# Mutating an antibody Fv against Cmr5

The target is the CRISPR type III-B/RAMP module-associated protein Cmr5 from Chloroflexota: MKTIEQELAKQVYDRVETFAEAHPVKDCPERKKYGGLAHKLPILVRTAGLAEALAFAQSRKKDEHRDKMLDDLAQALGKTDRNALADASRRAGLQEYVRLTRRTMLALKWFKRFAQSVLEVEATDEGDERGGS

The starting Fv has these heavy and light variable domains: VH: QVQLVQSGAEVKKPGSSVKVSCKAFGGTFSNRRLSWVRQAPGQGLEWMGRISPRFGFTNYAQKFQGRVTLIADKSTNTAYMELSSLRSEDTAVYYCAGPLSSYSPTADAIWGQGTMVTVSS VL: DIQMTQSPSSLSASVGDRVTITCRASQGVSKGAAWYQQKPEKAPKSLIYAASYLWSGVPSRFSGSGSGTDFTLTISSLQPEDFATYYCQQRFAPNNTFGGGTKVEIK

Here is the predicted structure of the unmutated complex.
Amino acid sequence: MKTIEQELAKQVYDRVETFAEAHPVKDCPERKKYGGLAHKLPILVRTAGLAEALAFAQSRKKDEHRDKMLDDLAQALGKTDRNALADASRRAGLQEYVRLTRRTMLALKWFKRFAQSVLEVEATDEGDERGGS
Amino acid sequence: QVQLVQSGAEVKKPGSSVKVSCKAFGGTFSNRRLSWVRQAPGQGLEWMGRISPRFGFTNYAQKFQGRVTLIADKSTNTAYMELSSLRSEDTAVYYCAGPLSSYSPTADAIWGQGTMVTVSS
Amino acid sequence: DIQMTQSPSSLSASVGDRVTITCRASQGVSKGAAWYQQKPEKAPKSLIYAASYLWSGVPSRFSGSGSGTDFTLTISSLQPEDFATYYCQQRFAPNNTFGGGTKVEIK
């Protein structure tokens, strides 16, 4: 029987590898957008809370690759898409909100790790802050 | 370039199991995805599953869930596909496929030569 | 399961023709599409990954395009060695899926 963390690692790994396969060029804008959000989103959740972090990530300039990262996160957490995850975060009672936040942070730990090891995107790479590609 | 070499043809009876091997030469892909695909005579390609040896993750097509087991042996650079409870409909050529190298895209770039498995009573 | 609907199922063409084969996914697969060529009695040969990237050694007359649900393989000038069956595949979902194939025959 696998732990929750082990299962999340599998779900996240499969999705990050699938993204890498679809965007195979090292240092391409697509990887930087996806991977950049993977590096930044844990910081946003920690400082602003889950609901606000998800709202902020979706309010930025629309980018299909950042949206794909958010959809991948949602699906790893058992939600249909990024909108369903954001809706869940806004409507959850206290116990559910805490649980969802903890699971999201566990999933984001794996997204960050695989953004670095699979996509080869470092925390200092510009994806969505200044380069705007 | 990596080459994938599969085990030889097999004739099996219904109800038995088959284990097809796929060995990589000219490089290693021990932490990369490897796919198994079959093709019944006169039919199209059918995806069976994928193994990602780095974490030991497997994904199986729903049709084969419960009958197929994918194994990777990193020490011998060899993958195996085991299919149980064989039926005549499982008569097909079985292929393994994988990436060119540890550093190439994970998409299936190279294919084994195929292993004919015939299931007959 | 994501269905890949490939069309046409067969076509006849002459050497030098421009050939276009299409694939439609039942739901979005981003750029997670691949194309394969297969000749009788042979293993498939990988042509294109990530919708539009050619594998090393694949002639430049082959090209792929598309994203989301609609994908196209184009052969700009058909050569005698291109008569084969072509398959698309989505590699986006955990459960990969092939199209039904397109047989390209000499006219």

H: and L: mark the binder's heavy and light chains, each numbered sequentially; unprefixed residues belong to the target. The site is mostly helical. Initially, CDR-H2 covers A9, K10, Y13 and F114, H:R33 and L:R91 form salt bridges with E21, and the light chain reaches A22, P24 and V25.

All structures and binding outcomes here are predictions from modeled interfaces, not measurements. Each mutant is made from and compared with the best design so far, and only improvements carry forward.

## H:S52R and L:G32F

Q: Are H:S52R and L:G32F predicted to make a better binder?

A: No, a far worse one. H:S52 originally rests against Y13, and L:G32 grazes A22. The mutant has no reliable pose; two much larger side chains may crowd the interface.

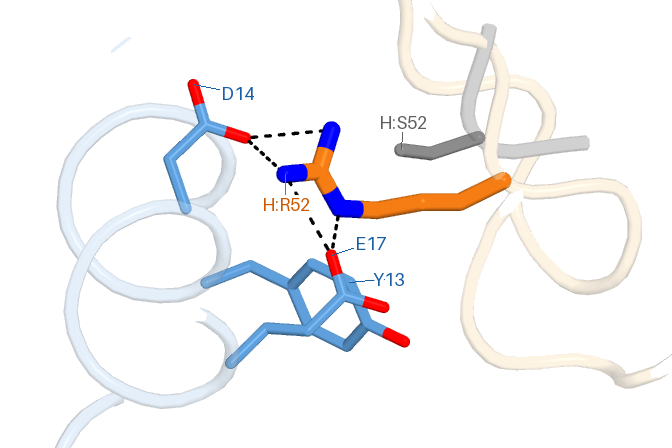
H:S52R near Y13, D14 and E17, with the old side chain gray, the new orange and target residues blue. In every panel, a dashed line is a polar contact in that particular model; the text follows the consensus of the predictions, so the two can differ.

## H:T58E and L:R91Y

Q: Is the H:T58E, L:R91Y mutant worth synthesizing for tighter binding?

A: No, it is expected to bind worse. H:T58 only brushes K10, but L:R91 pairs with E21, a salt bridge tyrosine cannot make. That loss may matter, though no dependable pose emerges.

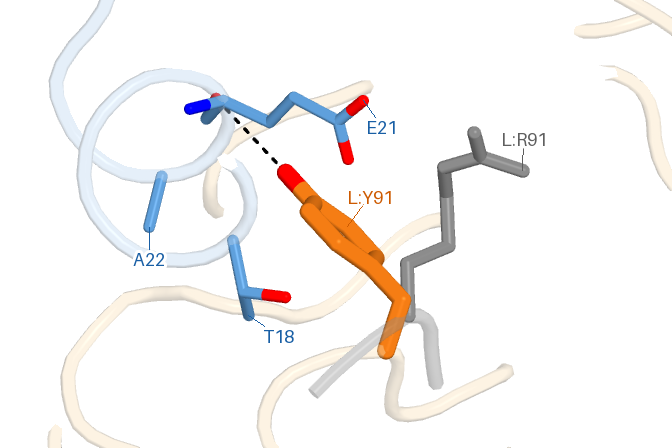
L:R91Y near T18, E21 and A22.

## H:T106S and L:A50T

Q: Plainly, do H:T106S and L:A50T help or harm predicted binding?

A: They harm it greatly. In CDR-H3, H:T106 hydrogen-bonds to E21; in CDR-L2, L:A50 fits against A22 and P24. Branched threonine may not fit there, but the mutant's pose is too uncertain to tell.

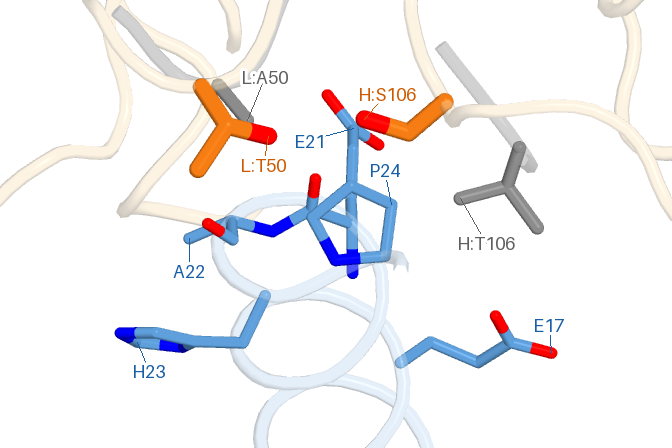
H:T106S and L:A50T overlaid on the earlier pose, near E17, E21, A22, H23 and P24.

## L:P94Y

Q: How does L:P94Y look for binding?

A: Promising: predicted binding improves. The CDR-L3 proline has no consistent contact, whereas the longer tyrosine lies against R15. L:S30 gains hydrogen bonds to H23 and H65, and L:F92 meets F19, although H:F55 leaves F114. The mutation carries forward.

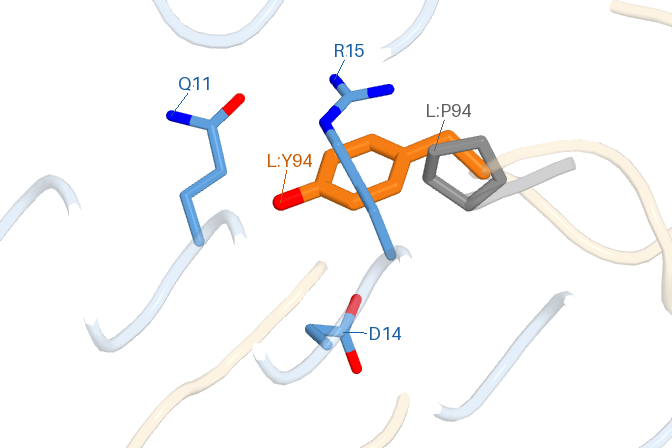
L:P94Y near Q11, D14 and R15, with the old binder overlaid on the new pose.

## H:T106L

Q: Is the H:T106L mutant predicted to be the better binder?

A: No, it is predicted worse. Leucine loses threonine's hydrogen bond and only skims E21, and H:R32 loses its salt bridge with E17. A greasy side chain may suit this acidic patch poorly.

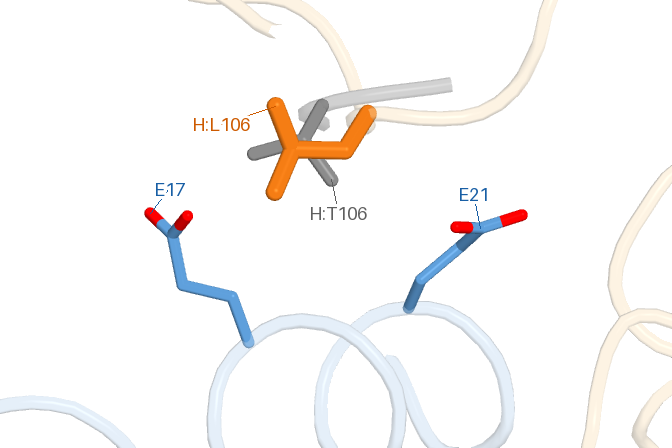
H:T106L near E17 and E21.

## H:T106N

Q: Does H:T106N make a better binder in the model?

A: No, it is about the same. Asparagine keeps no regular contact, while L:Y94 gains a hydrogen bond to D14. Threonine's bond to E21 therefore seems dispensable.

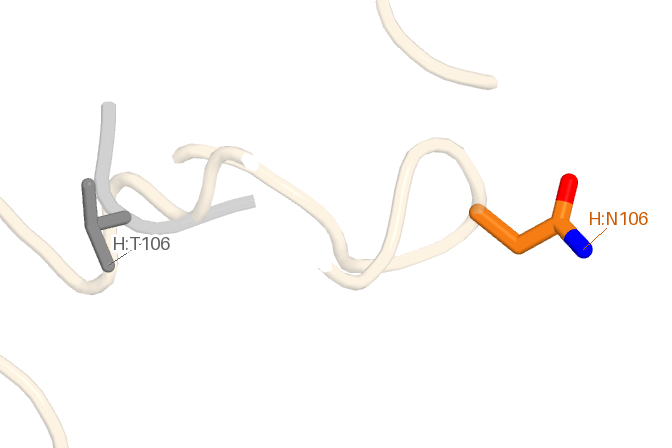
H:T106N, with the old binder overlaid on the new pose and no target residue close enough to draw.

## L:K31Y and L:G32N

Q: Is the L:K31Y, L:G32N mutant worth synthesizing?

A: Yes, it is expected to bind far better. In CDR-L1, L:Y31 trades lysine's salt bridge with E30 for packing against A22. L:N32 also presses on A22, which glycine only grazed, and hydrogen-bonds to the T18 backbone.

The pose shifts: CDR-H2 gains contacts with A9, Y13 and F114, while H:R33 releases T18 and the D14 backbone. A closer fit at both ends of the site may explain the gain. Both mutations carry forward, sharing the credit.

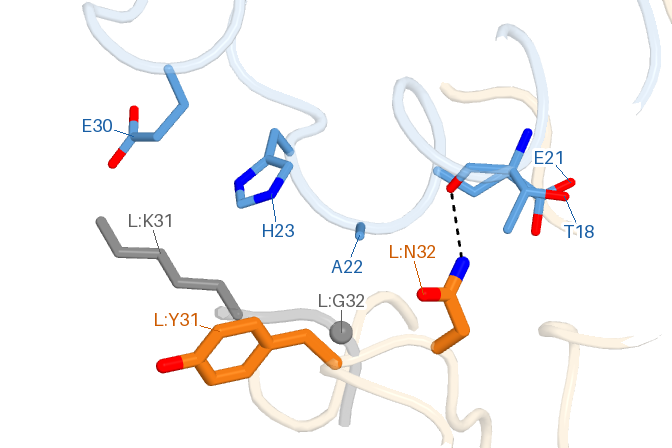
L:K31Y and L:G32N near T18, E21, A22, H23 and E30.

## H:R54K and H:F57Y

Q: Do H:R54K and H:F57Y help or harm predicted binding?

A: They harm it. Either residue at H:54 merely brushes S117. H:Y57 keeps phenylalanine's contacts with K10 and Y13 but loses A9, perhaps because its hydroxyl fits poorly. L:N32 also loses T18 and A22.

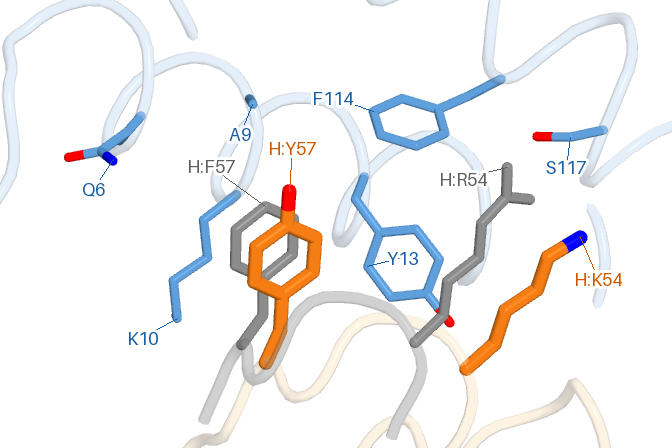
H:F57Y and H:R54K near Q6, A9, K10, Y13, F114 and S117.

## H:N59I and L:S30T

Q: How do H:N59I and L:S30T look for binding?

A: Poor: predicted binding deteriorates. H:N59 hydrogen-bonds to K10 and D14, whereas isoleucine can only lean on D14. L:30 grazes A22 either way, so the lost bonds are the likelier cause.

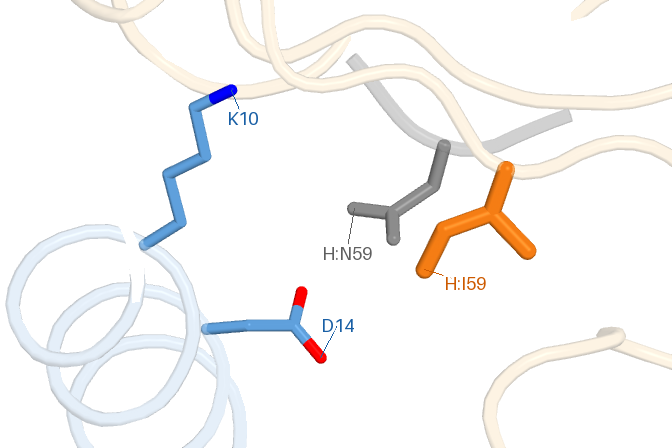
H:N59I near K10 and D14.

## H:F57I and L:Y53H

Q: Is the H:F57I, L:Y53H mutant predicted to be the better binder?

A: No, it is predicted far worse. H:I57 exchanges A9 for D14, and L:H53 keeps V25 but loses P24. The pose moves, breaking the H:N59 bond to K10. The larger rings probably cover these nonpolar patches better.

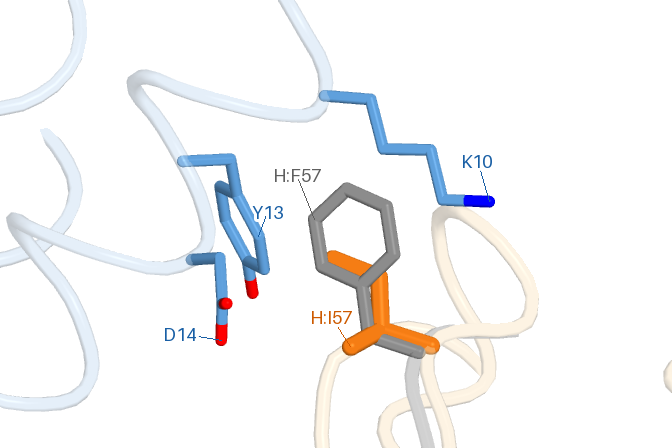
H:F57I near K10, Y13 and D14, with the old binder overlaid on the new pose.

## H:R33S and H:T106R

Q: Are H:R33S and H:T106R predicted to make a better binder?

A: No, a worse one. In CDR-H1, serine hydrogen-bonds to Y13 and E17 but forfeits arginine's salt bridges with D14 and E21, a plausible cost. In the shifted pose, H:R106 loses threonine's hold on E21 and finds no lasting partner.

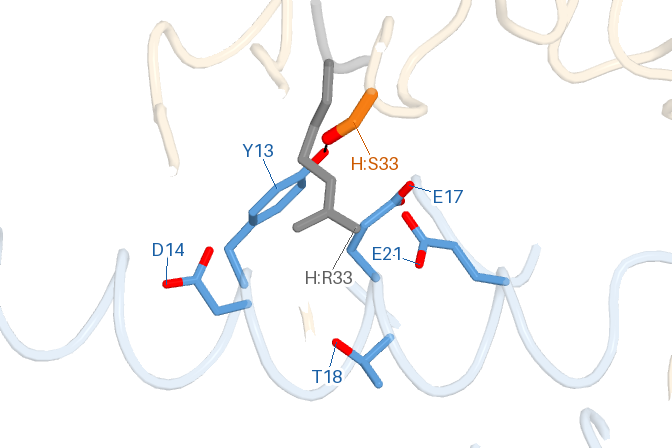
H:R33S near Y13, D14, E17, T18 and E21.

## L:F92L and L:Y94L

Q: Is the L:F92L, L:Y94L mutant worth synthesizing?

A: No, it is expected to bind worse. L:92 skims T18 and K68 either way. L:Y94 has no consistent contact by now, and leucine only brushes R15. These contacts do not explain the decline.

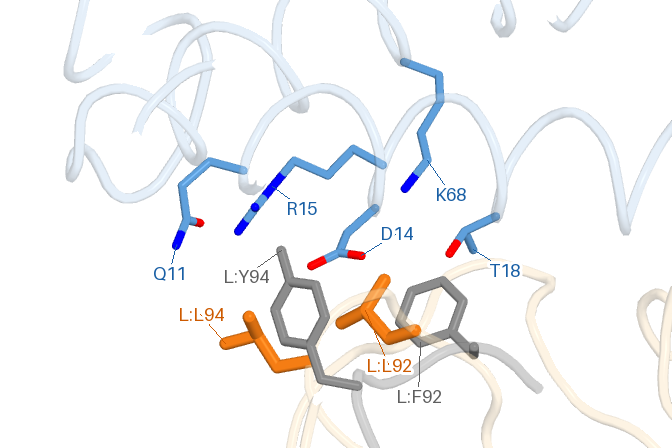
L:F92L and L:Y94L near Q11, D14, R15, T18 and K68.

## L:S30A and L:Y31H

Q: Do L:S30A and L:Y31H help or harm predicted binding?

A: Neither, really. L:A30 loses serine's faint touch on A22, and L:H31 only grazes it. Tyrosine's closer packing there appears inessential.

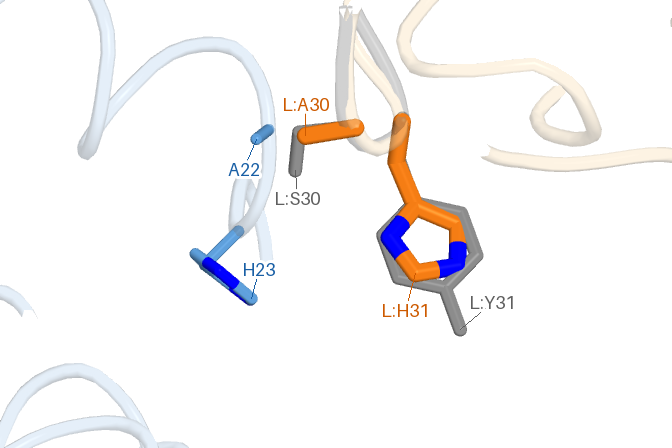
L:Y31H and L:S30A near A22 and H23.

## H:F57N and H:N59Q

Q: How do H:F57N and H:N59Q look for binding?

A: Very poor: predicted binding falls sharply. H:N57 loses the ring's contacts with A9 and Y13, lying against K10 and D14. The longer H:Q59 bonds to T18 instead of K10 and D14. The binder shifts, suggesting that the original pair helps position CDR-H2.

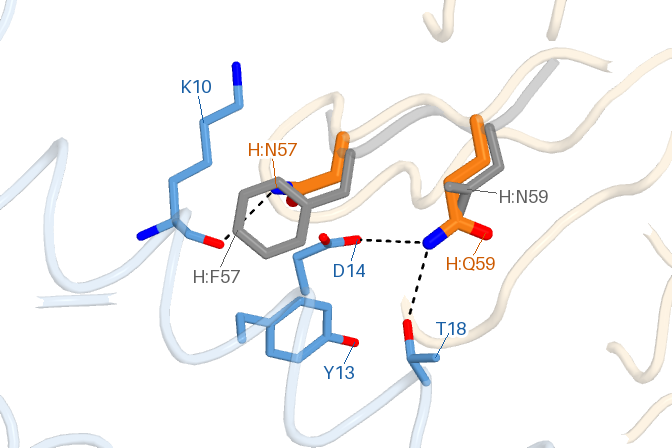
H:F57N and H:N59Q near K10, Y13, D14 and T18, with the old binder overlaid on the new pose.

## H:T106E and H:A107N

Q: Is the H:T106E, H:A107N mutant predicted to be the better binder?

A: No, it is predicted worse. Threonine's bond and alanine's light touch on E21 both vanish, with nothing in their place. Nearby E17 and E21 may repel the new glutamate.

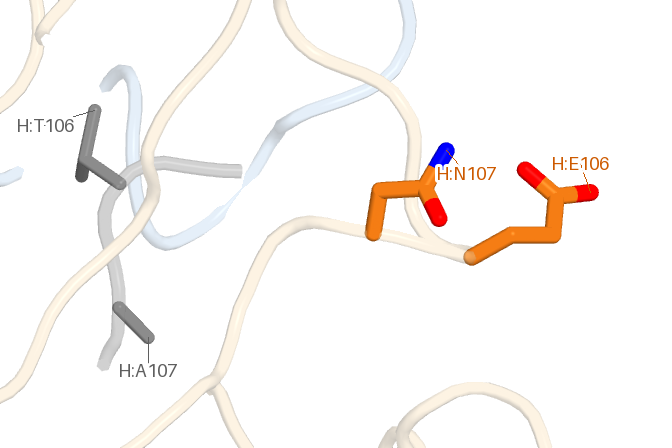
H:T106E and H:A107N, with the old binder overlaid on the new pose and no target residue close enough to draw.

## H:F55Q

Q: Is H:F55Q predicted to make a better binder?

A: No, a comparable one. Glutamine gives up F114 but still lies against Y13 and adds a hydrogen bond to it, which may compensate.

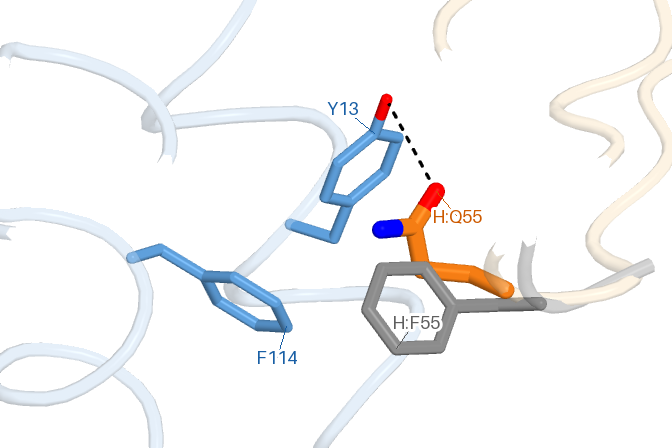
H:F55Q near Y13 and F114.

## H:F55Y and H:T106R

Q: Is the H:F55Y, H:T106R mutant worth synthesizing?

A: Yes, it is expected to bind better. H:Y55 preserves the packing on Y13 and F114. H:R106 trades threonine's E21 contact for a salt bridge with E17, packs against E17 and V118, and hydrogen-bonds to the S117 and V118 backbones.

Arginine's reach and charge plausibly contribute, but neither mutation is tested alone, and alongside H:R33S the same arginine makes none of these contacts. Both mutations carry forward.

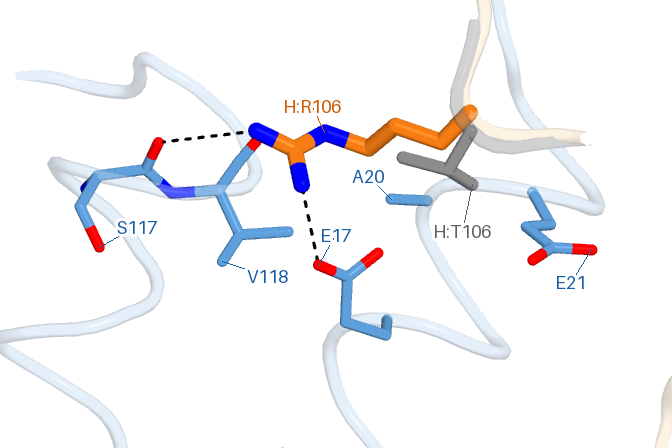
H:T106R near E17, A20, E21, S117 and V118.

## What Cmr5 wants from a binder

The best design overall combines H:F55Y, H:T106R, L:K31Y, L:G32N and L:P94Y. It has a confidently modeled interface and is predicted to bind far better than the start.

Its sequences are: VH: QVQLVQSGAEVKKPGSSVKVSCKAFGGTFSNRRLSWVRQAPGQGLEWMGRISPRYGFTNYAQKFQGRVTLIADKSTNTAYMELSSLRSEDTAVYYCAGPLSSYSPRADAIWGQGTMVTVSS VL: DIQMTQSPSSLSASVGDRVTITCRASQGVSYNAAWYQQKPEKAPKSLIYAASYLWSGVPSRFSGSGSGTDFTLTISSLQPEDFATYYCQQRFAYNNTFGGGTKVEIK

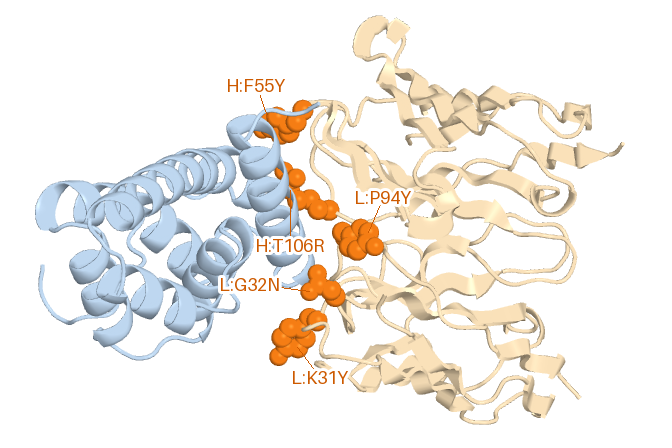
The final complex, with the target pale blue, the binder pale orange and the changed side chains as orange spheres.

The predictions favor positive charge facing the acidic helix: H:R33 and L:R91 at E21, and H:R106 at E17 when its neighbors allow. They favor aromatic cover at both ends, with H:F57 over A9, K10 and Y13, and L:Y53 over P24 and V25, beside L:Y49 and a small L:A50.

Compact polar residues suit the positions between: H:S52 at Y13, H:N59 at K10 and D14, and L:N32 at the T18 backbone. L:Y94 is favored over proline, although its contact does not persist. H:55, L:30 and L:31 tolerate some variation.

The predictions discourage leucine or glutamate at H:106, removing the arginines facing E21, replacing H:F57 or H:N59, and putting bulky residues at H:52 and L:32. Most of these warnings come from paired mutations, so the blame on any one position remains an inference.